Mutating an antibody Fv against a Bacteroidota antibiotic biosynthesis monooxygenase

Target sequence: MIRIVKMTFKTEMIDQFIEVFEGAKPKIEALPGCSKVDLIQEINDPRIIMTQSIWESPEALEEYRHSELFKSTWAKTKILFDDKPQAWSLEKIR

Starting Fv: VH: QVQLVQSGAEVKKPGASVKVSCKAFGYTFTEYDMHWVRQAPGQGLEWVGWISPSKGKTNYAQKFQGRVTMTRDTSISTAYMELSRLRSDDTAVYYCARYDPEDEDNQIWGQGTMVTVSS VL: DIQMTQSPSSVSASVGDRVTIACRASESIEFNLNWYQQRPGKAPQLLIYANYLLASGVPSRFSGSGSGTDFTLTINSLQPEDFATYYCQQDYDYPFTFGGGTKLEIK

In silico complex, binder last:
Amino acid sequence: MIRIVKMTFKTEMIDQFIEVFEGAKPKIEALPGCSKVDLIQEINDPRIIMTQSIWESPEALEEYRHSELFKSTWAKTKILFDDKPQAWSLEKIR
Amino acid sequence: QVQLVQSGAEVKKPGASVKVSCKAFGYTFTEYDMHWVRQAPGQGLEWVGWISPSKGKTNYAQKFQGRVTMTRDTSISTAYMELSRLRSDDTAVYYCARYDPEDEDNQIWGQGTMVTVSS
Amino acid sequence: DIQMTQSPSSVSASVGDRVTIACRASESIEFNLNWYQQRPGKAPQLLIYANYLLASGVPSRFSGSGSGTDFTLTINSLQPEDFATYYCQQDYDYPFTFGGGTKLEIK
């Protein structure tokens, strides 16, 4: 299962977000059921950055999303936004 | 469109229980936590807790621990909040609300359910 | 639990006025502060989240400021539809807690 979170940051806060992500990435990837967390960025608008995470099940993602790691990481991240976030839980169909 | 529709008003005596329902429309019920918030007449808002509909995991405010039970039926996209051993100070409007920390802007609130506790 | 204290409890103002509403947390919540508007007989409606981000469809005359423990909601150039009750709420830690509310009345 693939989790995509689209975020739009204030231009001046992009580097701060990358720092937050780099601190959180190894901790999230160490969780049961998580295999990978990457950042991907819009080619034409660098303010738009998405996390792409791979989970063995929707249940594994749910356990993370109710954890202290998620709560603290998200709290540090959401204060950097310039627009509302969006998220999708996706299944690979090809 | 996307909405939460709650069950009708309830009148209860002290010591009874009440079960309020909240039916979700227009979105995938299991993808969002359901929060419950109450408001006594003429008073402010008080958070009761949440339920995660996919596994039924719950988190209750300590004040309600032992008296509140939140459940759901995913086959009909409905969340429930049951409050037992009712007291007169449980008289309030009870709201369900869809809340997601990654999507705070898309909060959806039910219309509220008035629960009156009187002898 | 994190206590949220709102002031004033009520304010009278005229259309076109500028109004400020204060909210104080008993401990630092960083920027984890939401503002809600509630009309009589209606559910609360989100105005501002993360202290300063406007919810979709909320007019730019609404703004939030502050951080840590002291926060302010500002409404510039009041409109007739702005007469309602306003609540601050922290989502930093459970249980989520709300301020006592500020009723904004027409003068």

The site on the monooxygenase is mostly helical, with an acidic patch (E59, E62, E63) near H66, many basic residues (R3, R65, K71, K78, K84), and nonpolar ones such as F70, W74 and I79. Antibody residues are marked HC or LC for the heavy or light chain, and unmarked residues are the target's. Numbering is sequential along each chain. Each step starts from the parent sequence, the best design so far. All structures and binding outcomes are computed, not measured, and may be mistaken.

1. What does HC W50→K do in CDR-H2? It is predicted to weaken binding, and the parent sequence stays. The tryptophan rests against H66, offering a broad ring that lysine cannot supply. The mutant cannot be placed reliably on the target, so blaming the missing ring is only an inference.

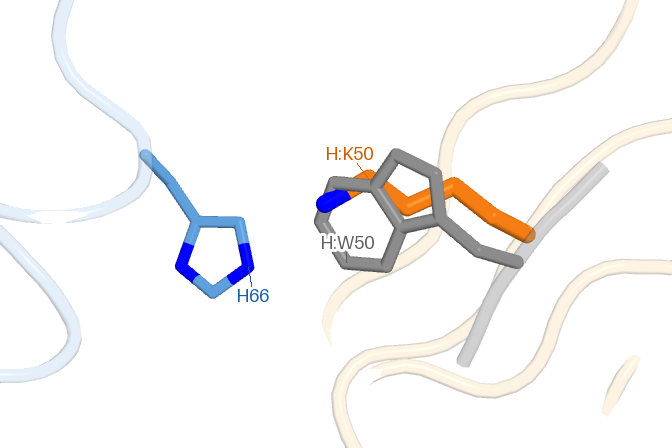
HC W50→K beside H66, with the old side chain gray, the new one orange and target residues blue. The close-ups each come from a single predicted structure, whose polar contacts are dashed; a bond that most other predictions lack is treated as absent in the text.

2. How does HC K55→I, in the same loop, fare? The variant is predicted to bind far better and becomes the parent sequence. Lysine lies against E59 without a salt bridge, whereas isoleucine meets E62 and E63, perhaps fitting the carbon portions of these glutamates more snugly. HC S52 trades its hydrogen bond to E62 for contact with H66, HC D105 loses its packing against K84, and LC N32 loses its hydrogen bond to K78.

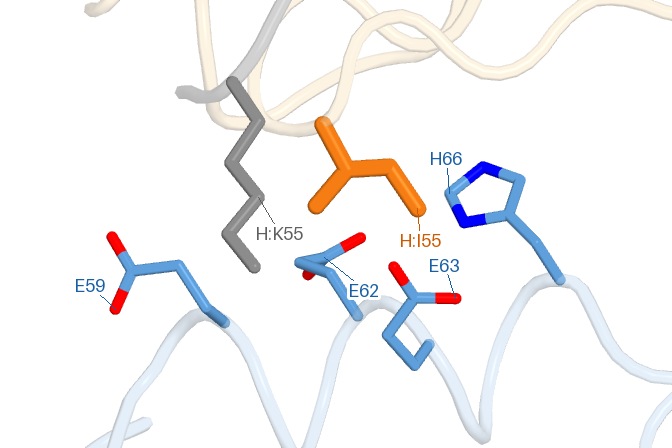
HC K55→I with target E59, E62, E63 and H66.

3. What follows from HC P101→M in CDR-H3 with LC Y94→L in CDR-L3? The predicted effect is negative, so neither is kept. Methionine retains proline's contact with F70 and backbone hydrogen bond to W74, and also reaches K71. Leucine only grazes K71, where tyrosine sits firmly. Lost loop rigidity or lost aromatic surface could be responsible.

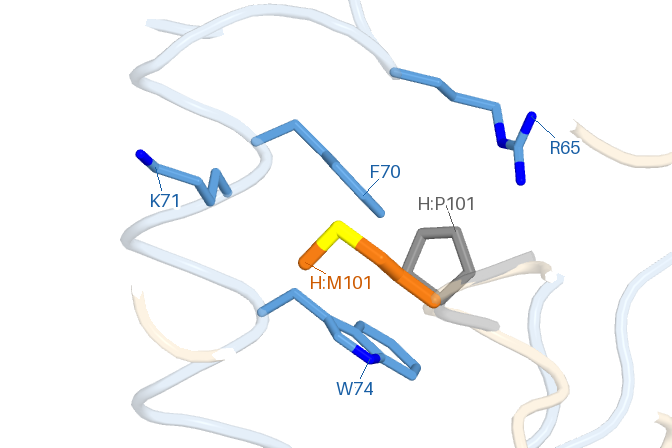
HC P101→M with target R65, F70, K71 and W74.

4. What if CDR-L3 takes LC D91→K and LC F96→M? This pair is predicted to weaken binding greatly and is dropped. The aspartate's salt bridge with K78 gives way to neighboring positive charges, and methionine fails to hold phenylalanine's contact with K71. Repulsion is a plausible cause, though the mutations are not tested separately.

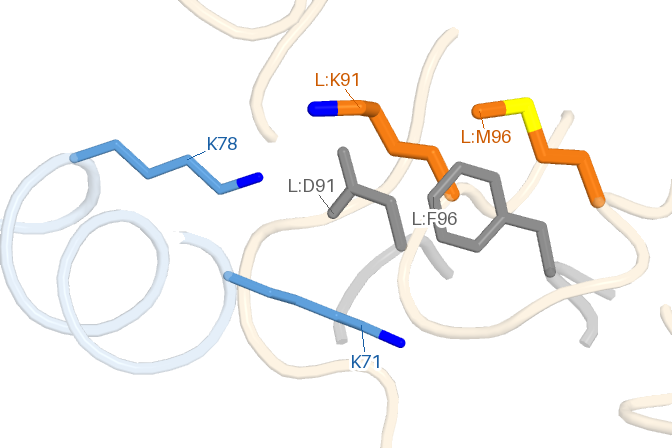
LC D91→K and LC F96→M with target K71 and K78.

5. What is the effect of HC D103→L in CDR-H3? Predicted binding is about the same, and the parent sequence stands. Aspartate has no lasting partner on the target, while leucine lies along P85, Q86 and A87. The contacts do not explain why this added packing brings no gain.

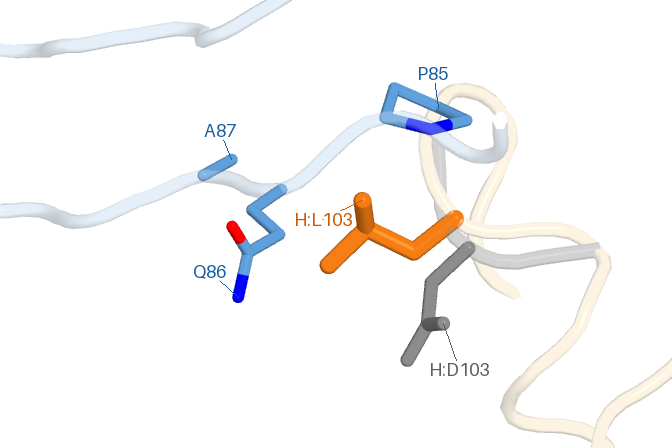
HC D103→L with target P85, Q86 and A87.

6. How do HC E104→Q in CDR-H3 and LC L53→K in CDR-L2 fare together? The design is predicted to bind far worse and is set aside. In the parent sequence, the glutamate pairs with K78 and the leucine touches F81. Neutralizing a salt bridge and putting charge beside an aromatic ring might each be costly, but the mutant's placement is too uncertain to tell.

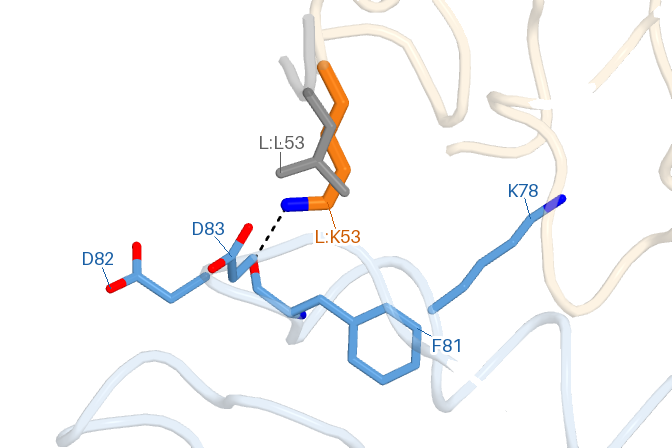
LC L53→K with target K78, F81, D82 and D83.

7. What happens with HC S52→F in CDR-H2 and HC E102→Y in CDR-H3? The predicted effect is strongly negative, and both are discarded. Serine sits against H66, while glutamate forms salt bridges with R3 and R65 and touches F70 and W74. No dependable binding geometry emerges for the mutant, leaving crowding and lost charge as conjectures.

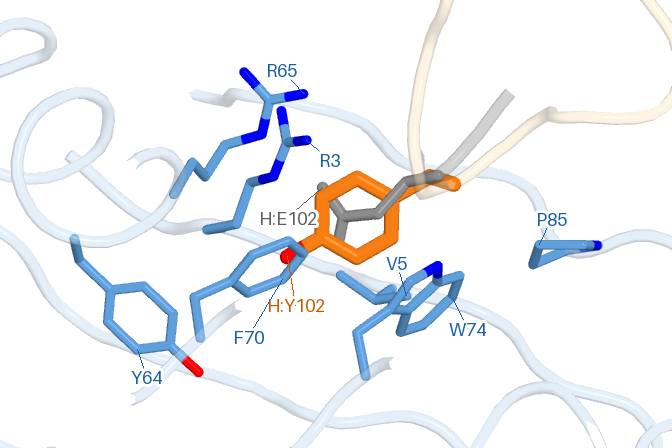
HC E102→Y with target residues including R3, R65, F70 and W74.

8. What do HC D100→E and HC D105→Y do in CDR-H3? They are predicted to weaken binding and are not retained. The longer acid preserves the salt bridge with R65. Tyrosine replaces the salt bridge to K84 with packing against K84 and P85 and a hydrogen bond to the P85 backbone. That may be a poor exchange, or the glutamate's extra length may strain the loop.

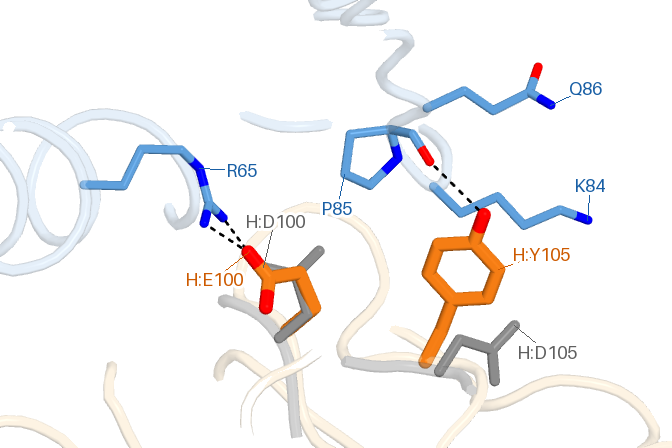
HC D105→Y and HC D100→E with target R65, K84, P85 and Q86.

9. How does HC E102→Y behave alone? This variant is predicted to bind worse, leaving the parent sequence in place. Tyrosine keeps the contacts with F70 and W74 and leans on V5 and R65, but the salt bridges to R3 and R65 disappear. Between these arginines, negative charge seems worth more than added surface.

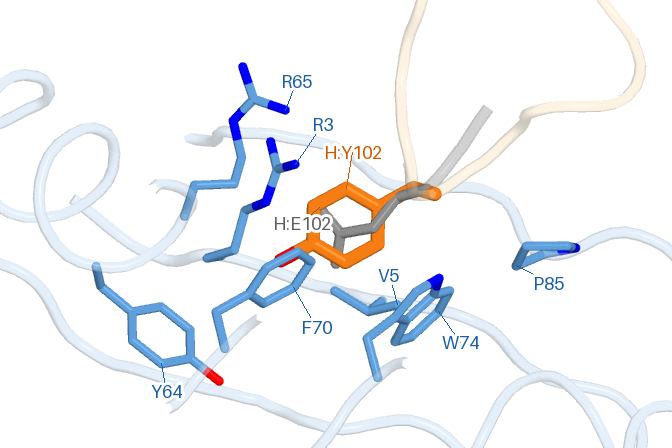
HC E102→Y with target residues including R3, V5, R65, F70 and W74.

10. What comes of combining HC W50→K and HC S52→L in CDR-H2? The predicted effect is negative, and the pair is dropped. Lysine only brushes H66, where tryptophan makes solid contact, while leucine keeps serine's contact with H66 and adds E62. The antibody also shifts, losing the backbone hydrogen bond from HC P101 to W74, so the cost is hard to assign to either position.

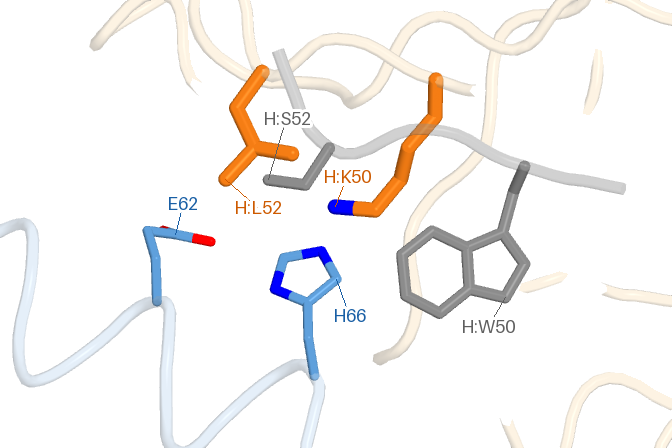
HC S52→L and HC W50→K with target E62 and H66.

11. What about LC N32→Y in CDR-L1 with LC Y52→S in CDR-L2? Together they are predicted to weaken binding, so neither carries forward. The new tyrosine adds K71 to asparagine's contact with A75. Serine gives up the old tyrosine's packing against K10 and I79 and its hydrogen bonds to the I79 and F81 backbone. LC D91 also loses its salt bridge with K78, and these losses plausibly outweigh the additions.

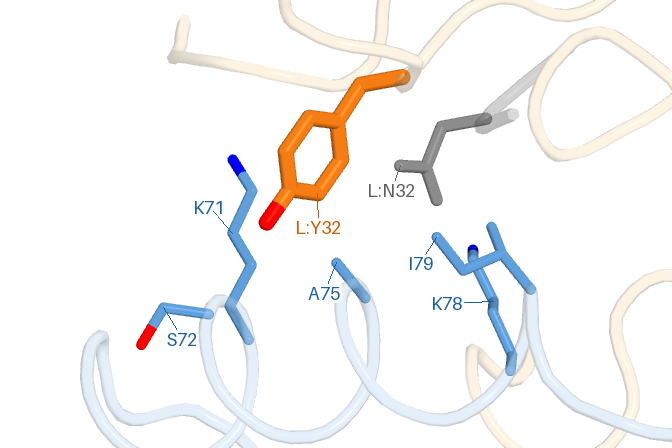
LC N32→Y with target K71, S72, A75, K78 and I79.

12. How do HC E102→M in CDR-H3 and LC Y92→Q in CDR-L3 compare with the parent sequence? The variant is predicted to bind worse and is not kept. Methionine nestles against V5, F70 and W74 but cannot form salt bridges with R3 and R65. Glutamine makes a backbone hydrogen bond to K71, which tyrosine hardly reaches. Step 9 makes the lost charge the likelier cause.

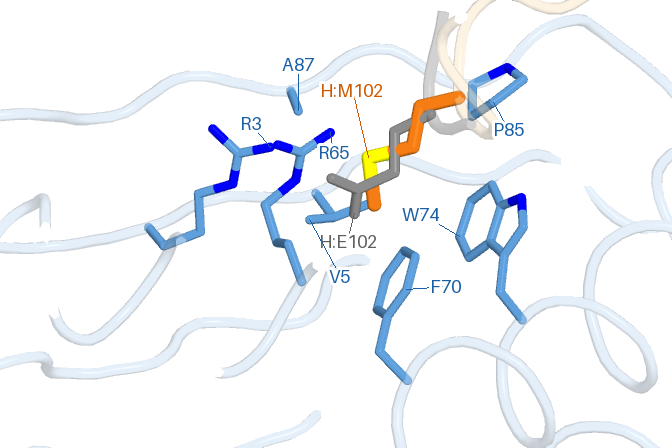
HC E102→M with target residues including R3, V5, R65, F70 and W74.

13. What results from HC S54→L in CDR-H2 with HC D103→L in CDR-H3? The predicted effect is positive, and both join the parent sequence. Where serine skims E62, HC L54 covers P58, E59 and E62. HC L103 again lines P85, Q86 and A87, and hydrogen bonds return from HC S52 to E62 and from LC N32 to K78. Since HC D103→L is neutral in step 5, the gain probably depends on HC L54, alone or with its partner.

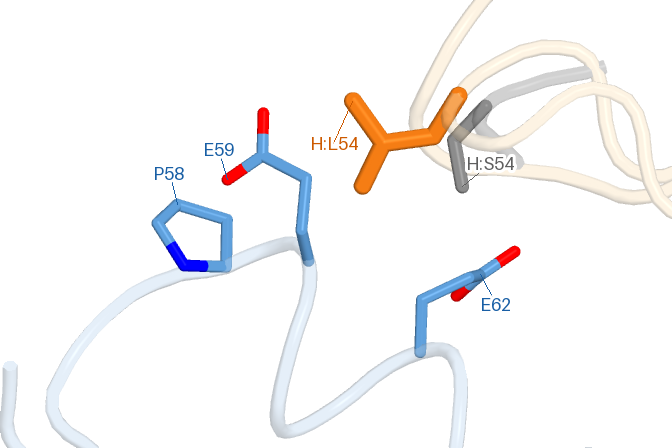
HC S54→L with target P58, E59 and E62.

14. What does LC Y92→H do in CDR-L3? It leaves predicted binding essentially unchanged, so tyrosine stays. A glancing contact with K71 becomes a backbone hydrogen bond, while LC Y94 loses its hold on the same lysine. These changes may offset each other.

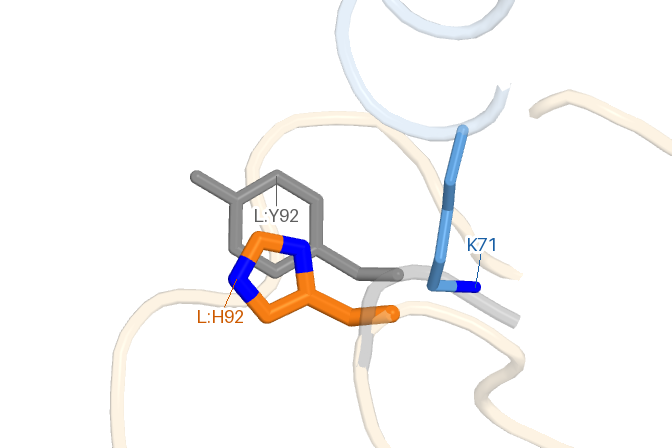
LC Y92→H with target K71.

15. How does LC F31→G fare in CDR-L1? It is predicted to strengthen binding greatly and enters the parent sequence. Phenylalanine rests on I79 and glycine scarcely reaches it, so the local contact does not explain the gain. Nearby, LC N32 settles against A75 and hydrogen-bonds to its backbone, and HC E104 adds packing against K78, although LC Y52 loses a hydrogen bond to the K78 backbone. Removing the ring may let its neighbors seat more closely.

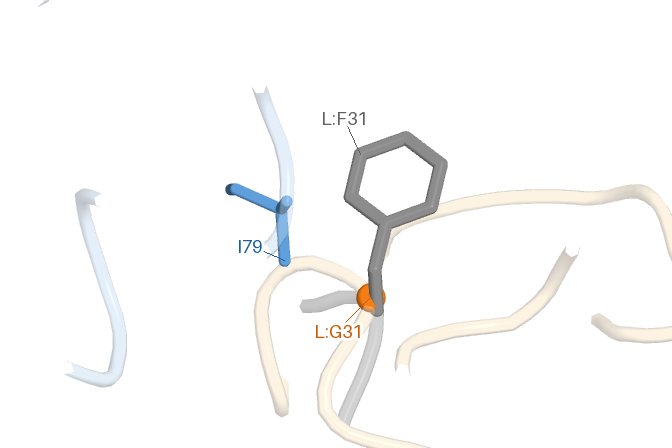
LC F31→G with target I79.

16. What happens with HC W50→G in CDR-H2 and HC D100→P in CDR-H3? The design is predicted to bind far worse, and both are discarded. Tryptophan's contact with H66 and aspartate's salt bridge with R65 vanish, and neither replacement engages the target consistently. HC P101 also loses contact with R65. Either mutation, or both, could account for the drop.

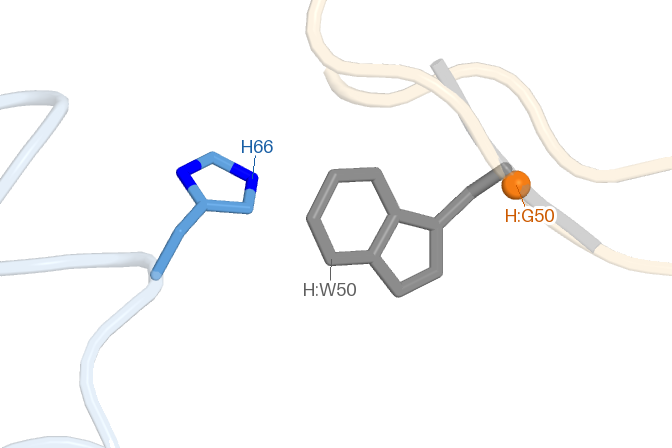
HC W50→G with target H66.

17. What is the effect of HC I55→L in CDR-H2? The predicted effect is about neutral, and isoleucine remains. Both side chains lie against E59, E62 and E63, suggesting that similar nonpolar bulk serves equally well. Hydrogen bonds from HC S52 to E62 and from HC K57 to the H66 backbone are lost without evident cost.

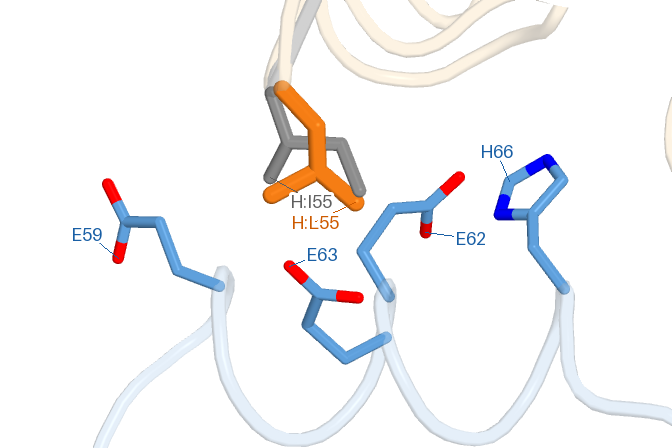
HC I55→L with target E59, E62, E63 and H66.

The best design carries HC S54→L, HC K55→I, HC D103→L and LC F31→G. It is predicted to bind far better than the starting Fv, with a confidently modelled interface.

Final Fv: VH: QVQLVQSGAEVKKPGASVKVSCKAFGYTFTEYDMHWVRQAPGQGLEWVGWISPLIGKTNYAQKFQGRVTMTRDTSISTAYMELSRLRSDDTAVYYCARYDPELEDNQIWGQGTMVTVSS VL: DIQMTQSPSSVSASVGDRVTIACRASESIEGNLNWYQQRPGKAPQLLIYANYLLASGVPSRFSGSGSGTDFTLTINSLQPEDFATYYCQQDYDYPFTFGGGTKLEIK

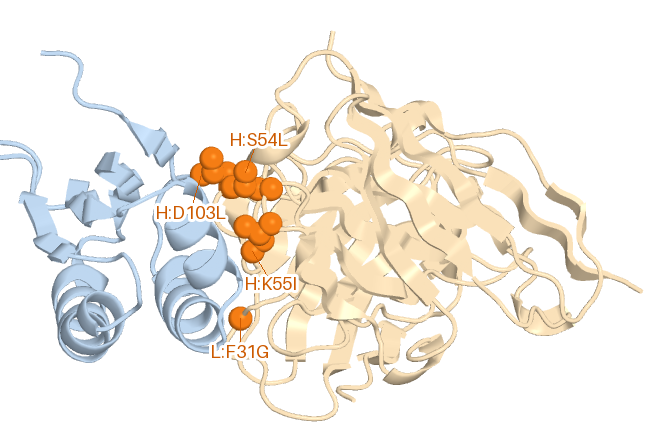
The final complex, with the target pale blue, the antibody pale orange and side chains that differ from the start as orange spheres.

Against this target, the predictions favor acids facing the basic residues: HC D100 at R65, HC E102 at R3 and R65, HC E104 and LC D91 at K78, and HC D105 at K84. The case is clearest for HC E102, since the others change only in pairs. At the acidic patch they favor aliphatic packing, with leucine at HC 54 and isoleucine or leucine at HC 55, where isoleucine outranks lysine despite the surrounding negative charge. They also prefer glycine to phenylalanine at LC 31, while HC 103 accepts aspartate or leucine and LC 92 tyrosine or histidine.

The predictions further favor keeping HC W50 against H66 and, on the weaker evidence of paired mutations, a small serine at HC 52, HC P101 against F70, LC Y52 and LC L53 around I79 and F81, and LC Y94 against K71. They disfavor designs that trade salt bridges for bulk, put positive charge beside K78, or strip the aromatic rings from HC 50 and LC 52.